Interviewer: One arginine stands out at this site on antibiotic biosynthesis monooxygenase, from the Terrabacteria group, because both chains of our antibody Fv meet it.

The target sequence is: MEKFGLIGRLIAVPGKRDELAALLLDAAAAAESFDGCELYAVHVADDDPDGVWVTEVWRDAAAHQASLQLESTKAMIARGRALIAGFGESRKLRTLGGKGLS

The starting antibody is: VH: EVQLVQSGAEVKKPGESLKISCKGSGYTNKYYFIGWVRQMPGKGLEWMGDIYIEESRATYSEKFKVQVTISADKSISTAYLQWSSLKASDTAMYYCARRDVGGSEYRDNAFEYWGQGTLVTVSS VL: DIVMTQTPLSLSVTPGQPASISCRSSQSLLVDAYGNLLHWYLQKPGQSPQLLIYKASNRYSGVPDRFSGSGSGTDFTLKISRVEAEDVGVYYCSQSKQFPITFGQGTKVEIK

This is the structural model for those sequences.
């Protein structure tokens, strides 16, 4: 069953990568209660000292859109935006399945 | 209706301090930034920085971060732009503008609402 | 910093004729989850800037349909299908993809 996936690189303000990653881990913890969120993972790469990567899988695009209307999501996005110097590469994905996905 | 009302025009001398304000009204949510934009006489627009009102967290353009302080009082929906020591080169029009984040995908990061501007004149 | 370059910097238009303004960014403004983080503003004489087009192609509320935006990535265009006297002013493109938020130099549109 096809699902809605997102992968993106967030470029942290210099010196703020750990703080941004921590905030995104808070978002991941909050996502456990979001209807339709099936995966929310936060990554850093050894060769990318300013980047924080997020992978998300949602039941469908509508579930993701609904999460953006939540007051808690708006608060996290606003807090995160102050720590983000920019947006790197990102992709909307058709997630075809895999271990760890329902 | 969202409105941003800025404090009135200022005539100052070099070395003086100044704090100008941007008061908002008509808001339906609290998740927004107030940005400050400078326009020098006859010139274009320059972003100076933003402030996330709810947490009073400011982010600055590198060009301006040691020259001004951006602050807010969320209890009265007001953002401030402040100089400790004005220079003649600070003569400009200063706009505040609001951009929303989250939930409003159509306008994410666009400056949707603008104040009327505060003209600051610094002359010796 | 993302540099925004507008052409032309000045444009004289006969009333009722079309106008076209180009904006080029020094790096792609396309963020797949969010679209093109490029916006157009108009500053009429003696007024504050006002939002015209957000995210490259979306007309802001109350903006006449003679205004349209197009483009993606690094190349964007604002078109006015039939210029009217009220359209005079300076047009700015701006990117919101990364800090610092940057503006183009502006394009002054006037009636001849």
């Amino acid at each position: 069953m096809e699902k809605f996936g997102l992968i993106g690189r967030l470029i942290a303000v210099p010196g703020k990568r750990d703080e941004l990653a921590a905030l995104l881990l808070d978002a991941a913890a909050a996502a456990e209660s979001f209807d339709g969120c099936e995966l929310y993972a936060v990554h850093v790469a050894d060769d990318d000292p300013d980047g924080v990567w997020v992978t998300e899988v949602w039941r469908d695009a509508a579930a993701h859109q609904a999460s953006l209307q939540l007051e808690s999501t708006k608060a996290m996005i606003a807090r995160g935006r102050a720590l983000i110097a920019g947006f790197g590469e990102s992709r909307k994905l058709r997630t075809l399945g895999g271990k760890g996905l329902s | 209706e969202v409105q941003l009302v800025q404090s009135g025009a200022e005539v100052k001398k070099p070395g003086e301090s100044l704090k100008i304000s941007c008061k908002g009204s008509g808001y339906t949510n609290k998740y927004y930034f107030i940005g400050w934009v400078r326009q020098m006489p006859g010139k274009g627009l320059e972003w100076m920085g933003d402030i996330y009102i709810e947490e009073s967290r400011a982010t600055y353009s590198e060009k301006f971060k040691v020259q001004v302080t951006i602050s807010a009082d969320k209890s009265i929906s007001t953002a401030y732009l402040q100089w400790s020591s004005l220079k003649a080169s600070d003569t400009a029009m200063y706009y505040c503008a609001r951009r929303d984040v989250g939930g409003s995908e159509y306008r994410d990061n666009a400056f949707e609402y603008w104040g009327q501007g505060t003209l600051v004149t610094v002359s010796s | 910093d993302i540099v925004m370059t507008q052409t032309p910097l000045s444009l004289s238009v006969t009333p009722g004729q079309p106008a076209s303004i180009s904006c080029r960014s020094s790096q792609s403004l396309l963020v797949d989850a969010y679209g093109n983080l490029l916006h157009w503003y108009l500053q009429k004489p003696g007024q504050s800037p006002q939002l015209l087009i957000y995210k490259a192609s979306n007309r802001y509320s109350g903006v006449p349909d003679r205004f349209s935006g197009s483009g993606s990535g690094t190349d964007f265009t604002l078109k006015i299908s039939r210029v009217e006297a009220e359209d005079v002013g300076v047009y700015y493109c701006s990117q919101s993809k990364q800090f610092p938020i940057t503006f183009g130099q502006g394009t002054k549109v006037e009636i001849k």

How do they fit together?

Designer: That arginine is R81. Target residues have no prefix, H: and L: mark the heavy and light chains, and numbering is sequential along each chain. All structures and effects here are computed predictions, not measurements, and real binding may differ.

The heavy chain covers the helix around R81, with H:Y31 near E71, H:F33 against A78 and R81, and H:E55 paired with R79. The light chain follows the strand from A85 to R91, making backbone hydrogen bonds and surrounding F87.

Interviewer: What happens with H:F33L and L:K97W?

Designer: They are predicted to diminish binding. Originally, H:F33 rests on the helix, while L:K97 touches F87 and bonds to its backbone. The mutant cannot be placed reliably, so its contacts offer no explanation.

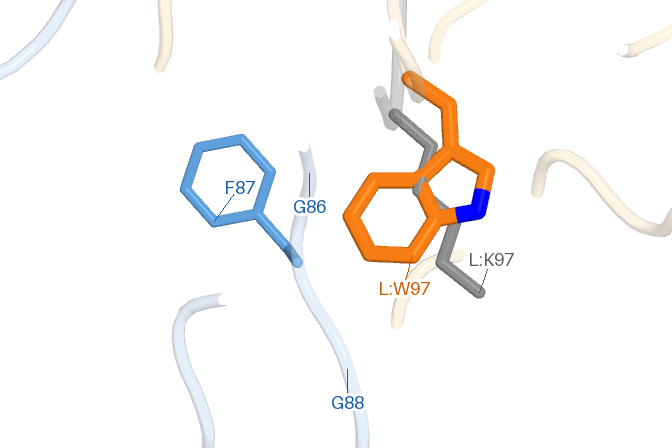
L:K97W beside target G86, F87 and G88, with the old side chain gray, the new one orange and target residues blue. Throughout, dashed lines are the polar contacts of just the one model drawn; the text follows the consensus of the predictions, so the two can differ.

Interviewer: And H:Y52M with H:E55R?

Designer: The calculation strongly disfavors them. H:Y52 lies against A78 and R79, and H:E55 forms a salt bridge with R79. The mutant's placement is uncertain, but losing a ring and facing R79 with a positive charge could both hurt.

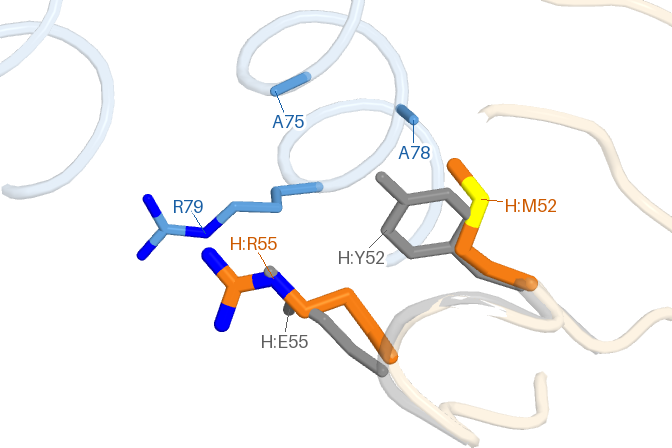
H:Y52M and H:E55R laid onto the earlier pose, near target A75, A78 and R79.

Interviewer: What about H:R107T?

Designer: It is predicted to boost binding, and this mutant becomes the current lead. Neither residue touches the target consistently, and L:D32 loses its packing against S90, so the contacts don't explain the gain.

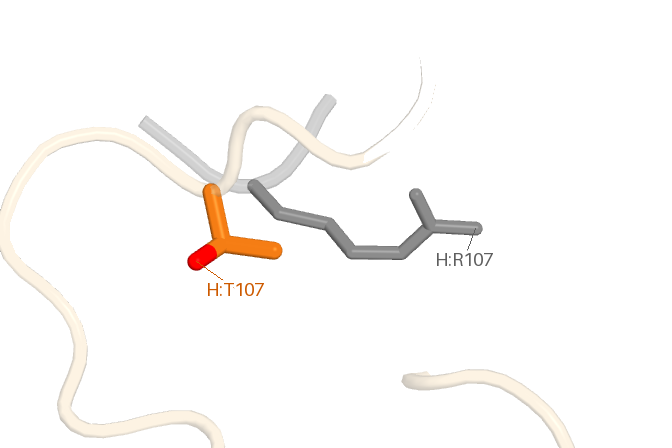
H:R107T, with no target residue close enough to draw.

Interviewer: Suppose we add H:N109I and L:F99L.

Designer: That is predicted to be advantageous, and both carry forward. H:I109 gives up a hydrogen bond to R81. L:L99 keeps the backbone bond with A85 and leans on A85 instead of R81. Meanwhile, H:Y106 settles against I77, I84 and F87, a hydrophobic gain that may outweigh the losses.

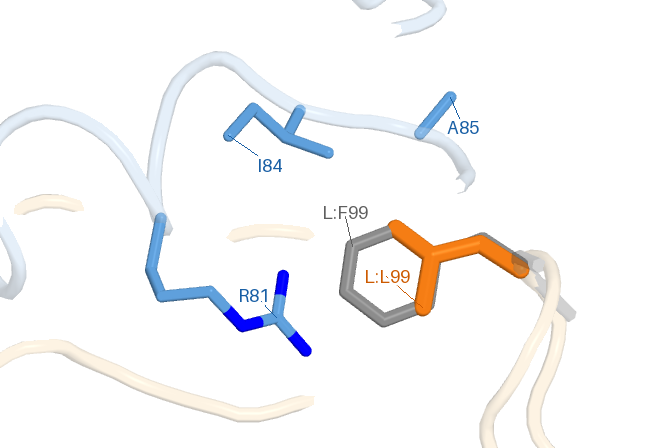
L:F99L near target R81, I84 and A85.

Interviewer: How does H:Y31L fare?

Designer: It is predicted to be damaging. The tyrosine hydrogen-bonds to E71 and lies along E71, K74 and A75, whereas leucine only grazes the latter two, probably lacking the reach as well as the hydroxyl. H:Y106 also leaves I84 and F87.

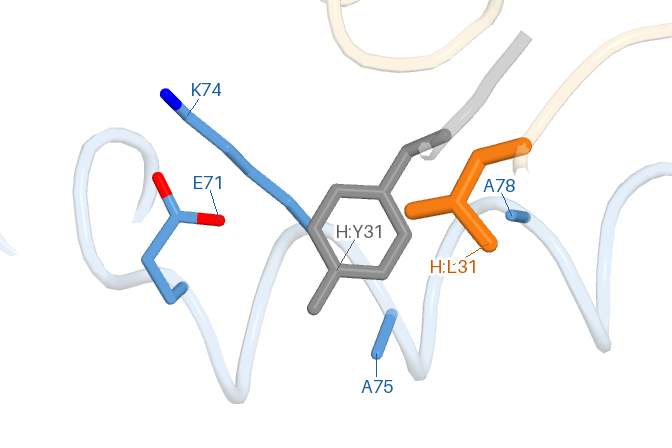
H:Y31L beside target E71, K74, A75 and A78.

Interviewer: And H:Y106P?

Designer: It is predicted to be tolerated, without gain, so the current lead keeps tyrosine. Proline abandons L10, I77, R81, I84 and F87. New backbone hydrogen bonds, from H:S104 to Q65 and L:D32 to S90, may compensate.

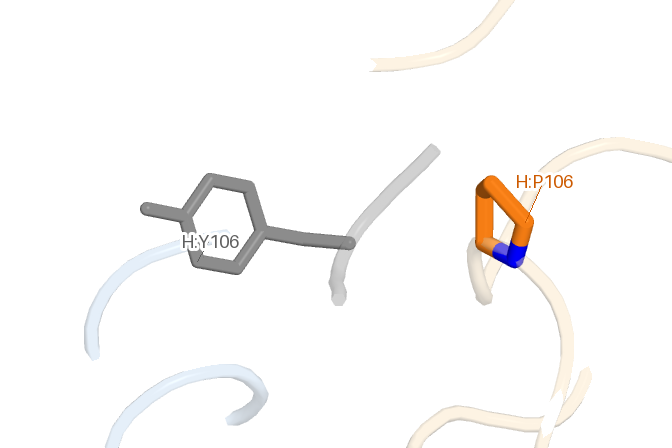
H:Y106P, with the old binder laid onto the new pose and no target residue near enough to draw.

Interviewer: What does H:Y31K do?

Designer: Binding is predicted to diminish. Lysine might seem a partner for E71, but it makes no lasting contact, and the antibody sits differently. As with leucine, losing the tyrosine's packing and hydrogen bond is a plausible cause.

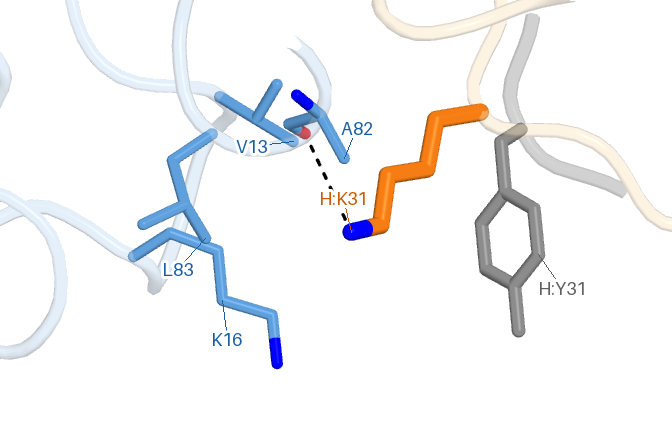
H:Y31K, with the old binder laid onto the new pose, near target V13, K16, A82 and L83.

Interviewer: How about H:F33E with L:Y34F?

Designer: The pair is disfavored by the calculation. H:E33 gains a salt bridge to R81, and L:F34 sits more firmly on F87. However, H:E33 loses the contact with A78, and H:Y106 comes off I84 and F87. The new charge pair may not repay that lost packing.

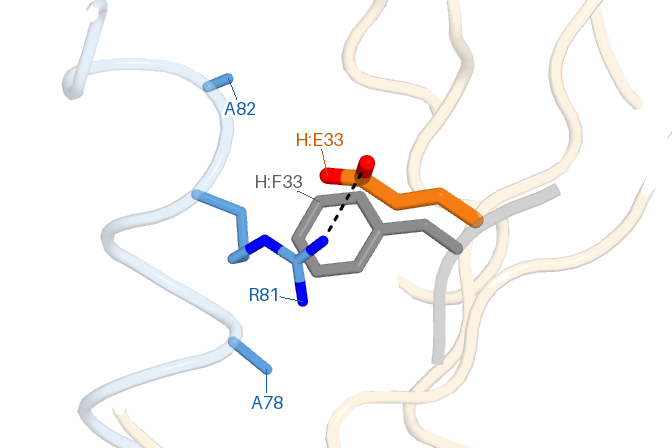
H:F33E near target A78, R81 and A82.

Interviewer: And H:S104D with L:D32E?

Designer: These are predicted to boost binding, and both join the current lead. H:D104 only brushes L68, as the serine does. L:E32 stays against R91, adding a salt bridge to it and a backbone hydrogen bond to S90, while H:Y106 reaches L24. Glutamate's extra length may help, though neither mutation is seen alone.

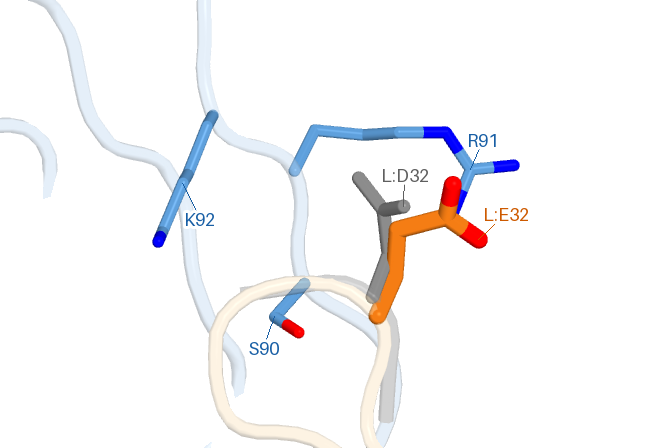
L:D32E beside target S90, R91 and K92.

Interviewer: What comes of H:R99V with H:E112Q?

Designer: Predicted binding is essentially unchanged, so neither is kept. Valine removes a positive charge near R81, and H:Q112, like the glutamate, has no stable contact. R81 trades its salt bridge with H:D108 for one with H:D50, perhaps an even exchange.

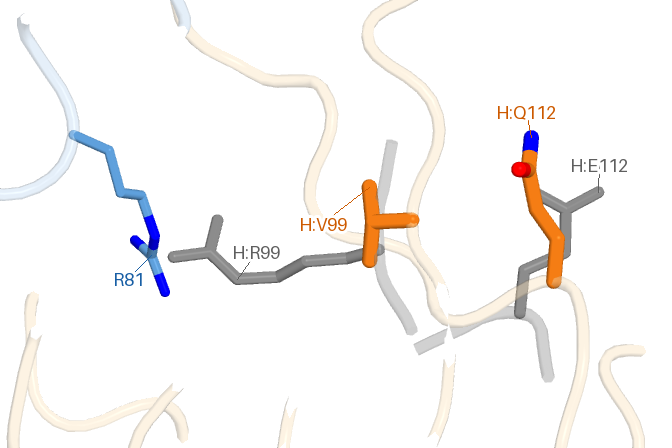
H:R99V and H:E112Q with target R81.

Interviewer: Take H:F33N with H:R57T.

Designer: They are predicted to be tolerated, with no advantage, and the current lead stands. H:N33 keeps R81 but loses A78, while H:T57 keeps A82 but loses R79. A new backbone hydrogen bond between H:R99 and R81 may offset the reduced packing.

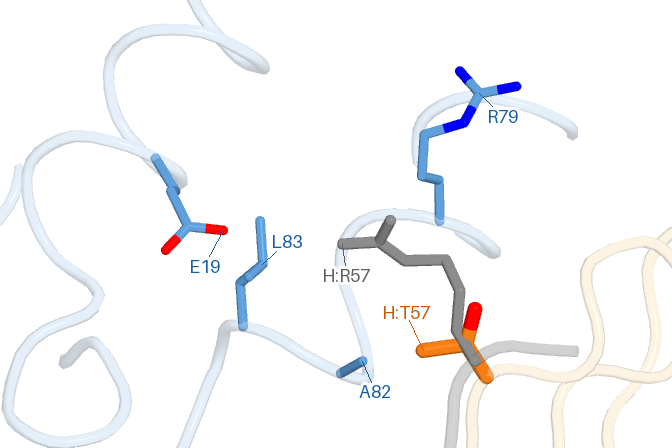
H:R57T near target E19, R79, A82 and L83.

Interviewer: What about H:T59Y and L:K97Y?

Designer: Together they are predicted to be severely damaging. Both tyrosines preserve the existing hydrogen bonds and add contacts, H:Y59 with V13 and L:Y97 with F87 and G88. But the antibody shifts, and H:Y106 loses L10 and L24. Accommodating the larger rings may spoil the overall fit.

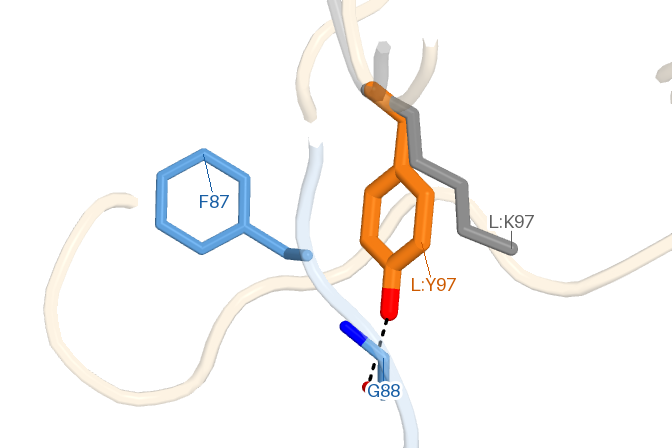
L:K97Y beside target F87 and G88.

Interviewer: And H:D108E with L:A33S?

Designer: That mutant is predicted to diminish binding sharply. H:E108 retains the salt bridge to R81. L:A33 has backbone hydrogen bonds to S90 and K92, but serine merely skims L6 and K92, and the salt bridge from L:E32 to R91 disappears. A loosened hold on the strand seems likely, though either mutation could contribute.

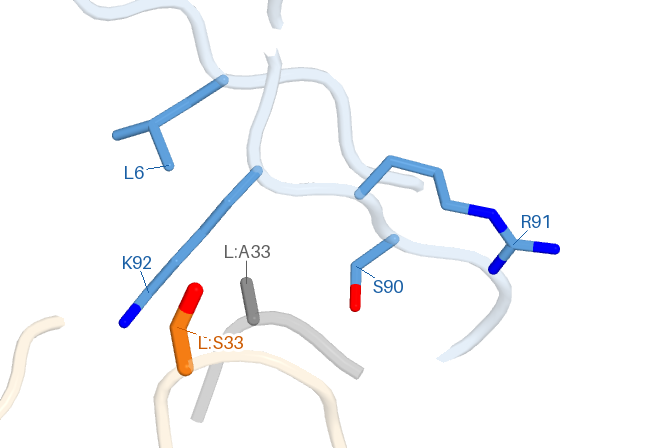
L:A33S near target L6, S90, R91 and K92.

Interviewer: What if H:R99V comes with H:A110G?

Designer: The calculation favors this pair, making it the current lead. Valine again removes the like charge near R81, and H:G110, like the alanine, has no regular target contact. L:A33 gains packing against R91, while H:Y106 leaves L24 and H:D108 no longer packs against R81. Since H:R99V brings no gain alongside H:E112Q, its partner seems to matter, perhaps because glycine lets the loop adjust.

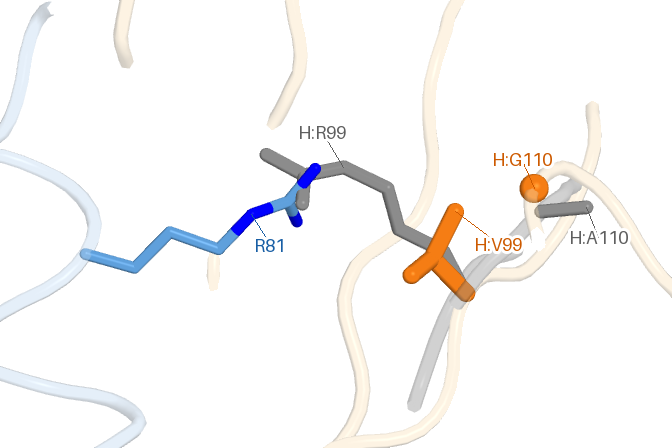
H:R99V and H:A110G with target R81.

Interviewer: How do H:T59Q and L:A33I compare?

Designer: They are predicted to be neutral and are not retained. H:Q59 makes only glancing contacts, much like the threonine. L:I33 reaches L6 but loses the backbone hydrogen bond to K92, so the changes may cancel.

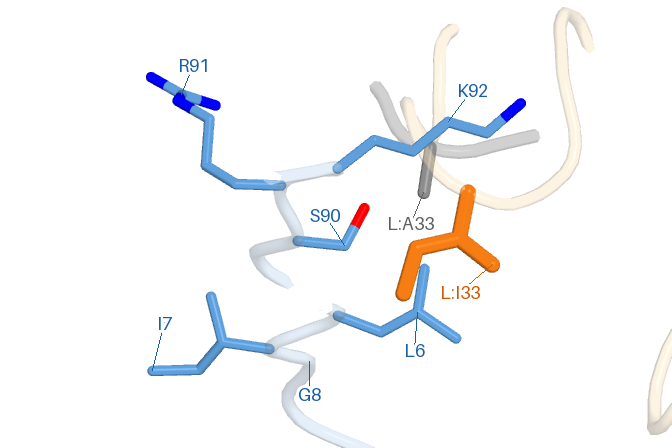
L:A33I near target L6, S90, R91 and K92.

Interviewer: And H:V101F with H:E105W?

Designer: These are predicted to be damaging. H:F101 exchanges A78 for I77 and R81. H:W105 removes a negative charge near E56 and swaps L68 for L24, M76 and I77. H:Y106 loses I77 and I84, suggesting that the rings compete for one surface.

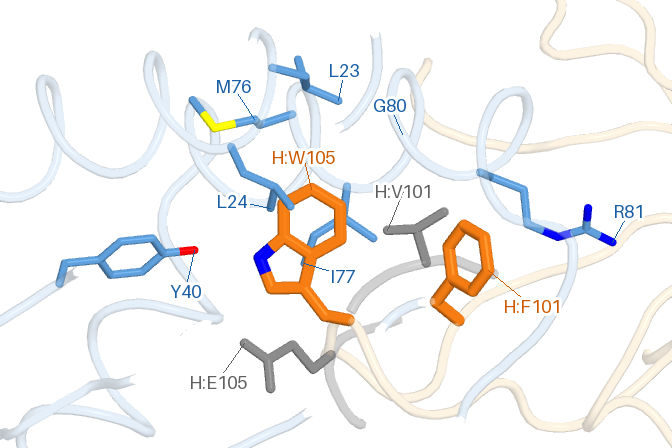
H:E105W and H:V101F among target L24, M76, I77 and R81.

Interviewer: What about restoring two starting residues, with H:T107R and L:L99F?

Designer: The reversal is disfavored by the calculation. H:T107 now rests on F87; arginine keeps that contact but brings its charge close to R81. L:F99 spreads onto R81 and I84, while H:Y106 loses L10 and I84. Repulsion and crowding are both plausible.

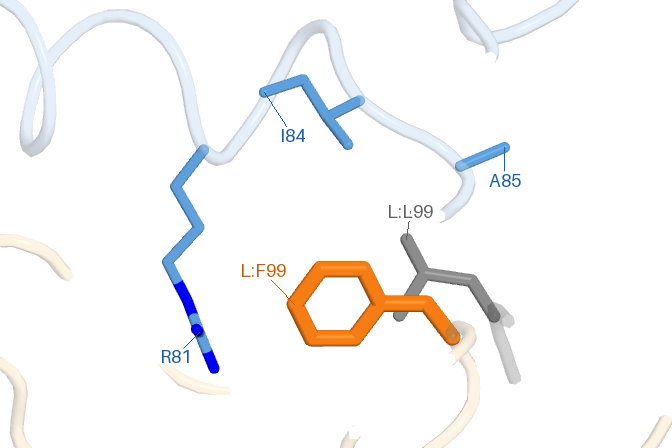
L:L99F beside target R81, I84 and A85.

Interviewer: And H:Y106D with H:E112A?

Designer: They are predicted to diminish binding greatly. Aspartate touches L68 in place of the tyrosine's L10, I77, I84 and F87, and L:A33 loses packing against S90 and R91. Neither H:E112 nor H:A112 has a persistent contact. Because H:Y106P is tolerated earlier, ring loss alone may not explain this; the added charge or H:E112A could matter.

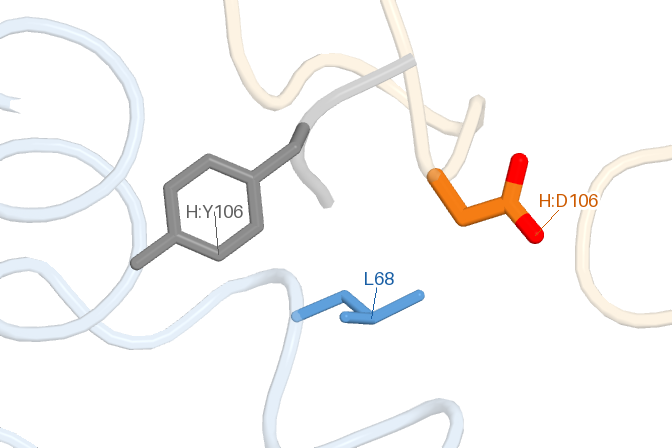
H:Y106D near target L68, with the old binder laid onto the new pose.

Interviewer: Which design comes out best overall?

Designer: The current lead, which the calculation favors far above the start. It carries H:R99V, H:S104D, H:R107T, H:N109I, H:A110G, L:D32E and L:F99L, and its interface is confidently predicted.

Its sequence is: VH: EVQLVQSGAEVKKPGESLKISCKGSGYTNKYYFIGWVRQMPGKGLEWMGDIYIEESRATYSEKFKVQVTISADKSISTAYLQWSSLKASDTAMYYCARVDVGGDEYTDIGFEYWGQGTLVTVSS VL: DIVMTQTPLSLSVTPGQPASISCRSSQSLLVEAYGNLLHWYLQKPGQSPQLLIYKASNRYSGVPDRFSGSGSGTDFTLKISRVEAEDVGVYYCSQSKQLPITFGQGTKVEIK

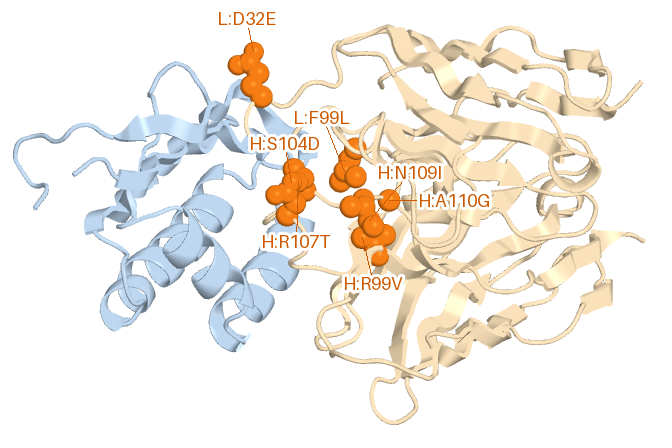
The whole final complex, with the target pale blue, the binder pale orange and side chains that differ from the start as orange spheres.

Interviewer: So what does this target want from a binder?

Designer: Along the helix, the predictions favor H:Y31 for both packing and a hydrogen bond to E71. The preferred design also sets H:F33, H:Y52 and H:V101 against A78, with the acids H:E55 and H:D108 facing R79 and R81. H:Y106 covers the hydrophobic patch of L10, I77, I84 and F87, although proline is tolerated there.

Along the strand, they favor backbone hydrogen bonds from L:A33, L:K97 and L:L99, with L:E32 reaching R91 and compact side chains at L:L99 and H:T107. They suggest avoiding extra positive charge near R79 or R81, an acid in place of H:Y106, and additional large rings that shift the antibody or displace that tyrosine. Most of those cautions come from paired mutations, so they are less certain for any single position.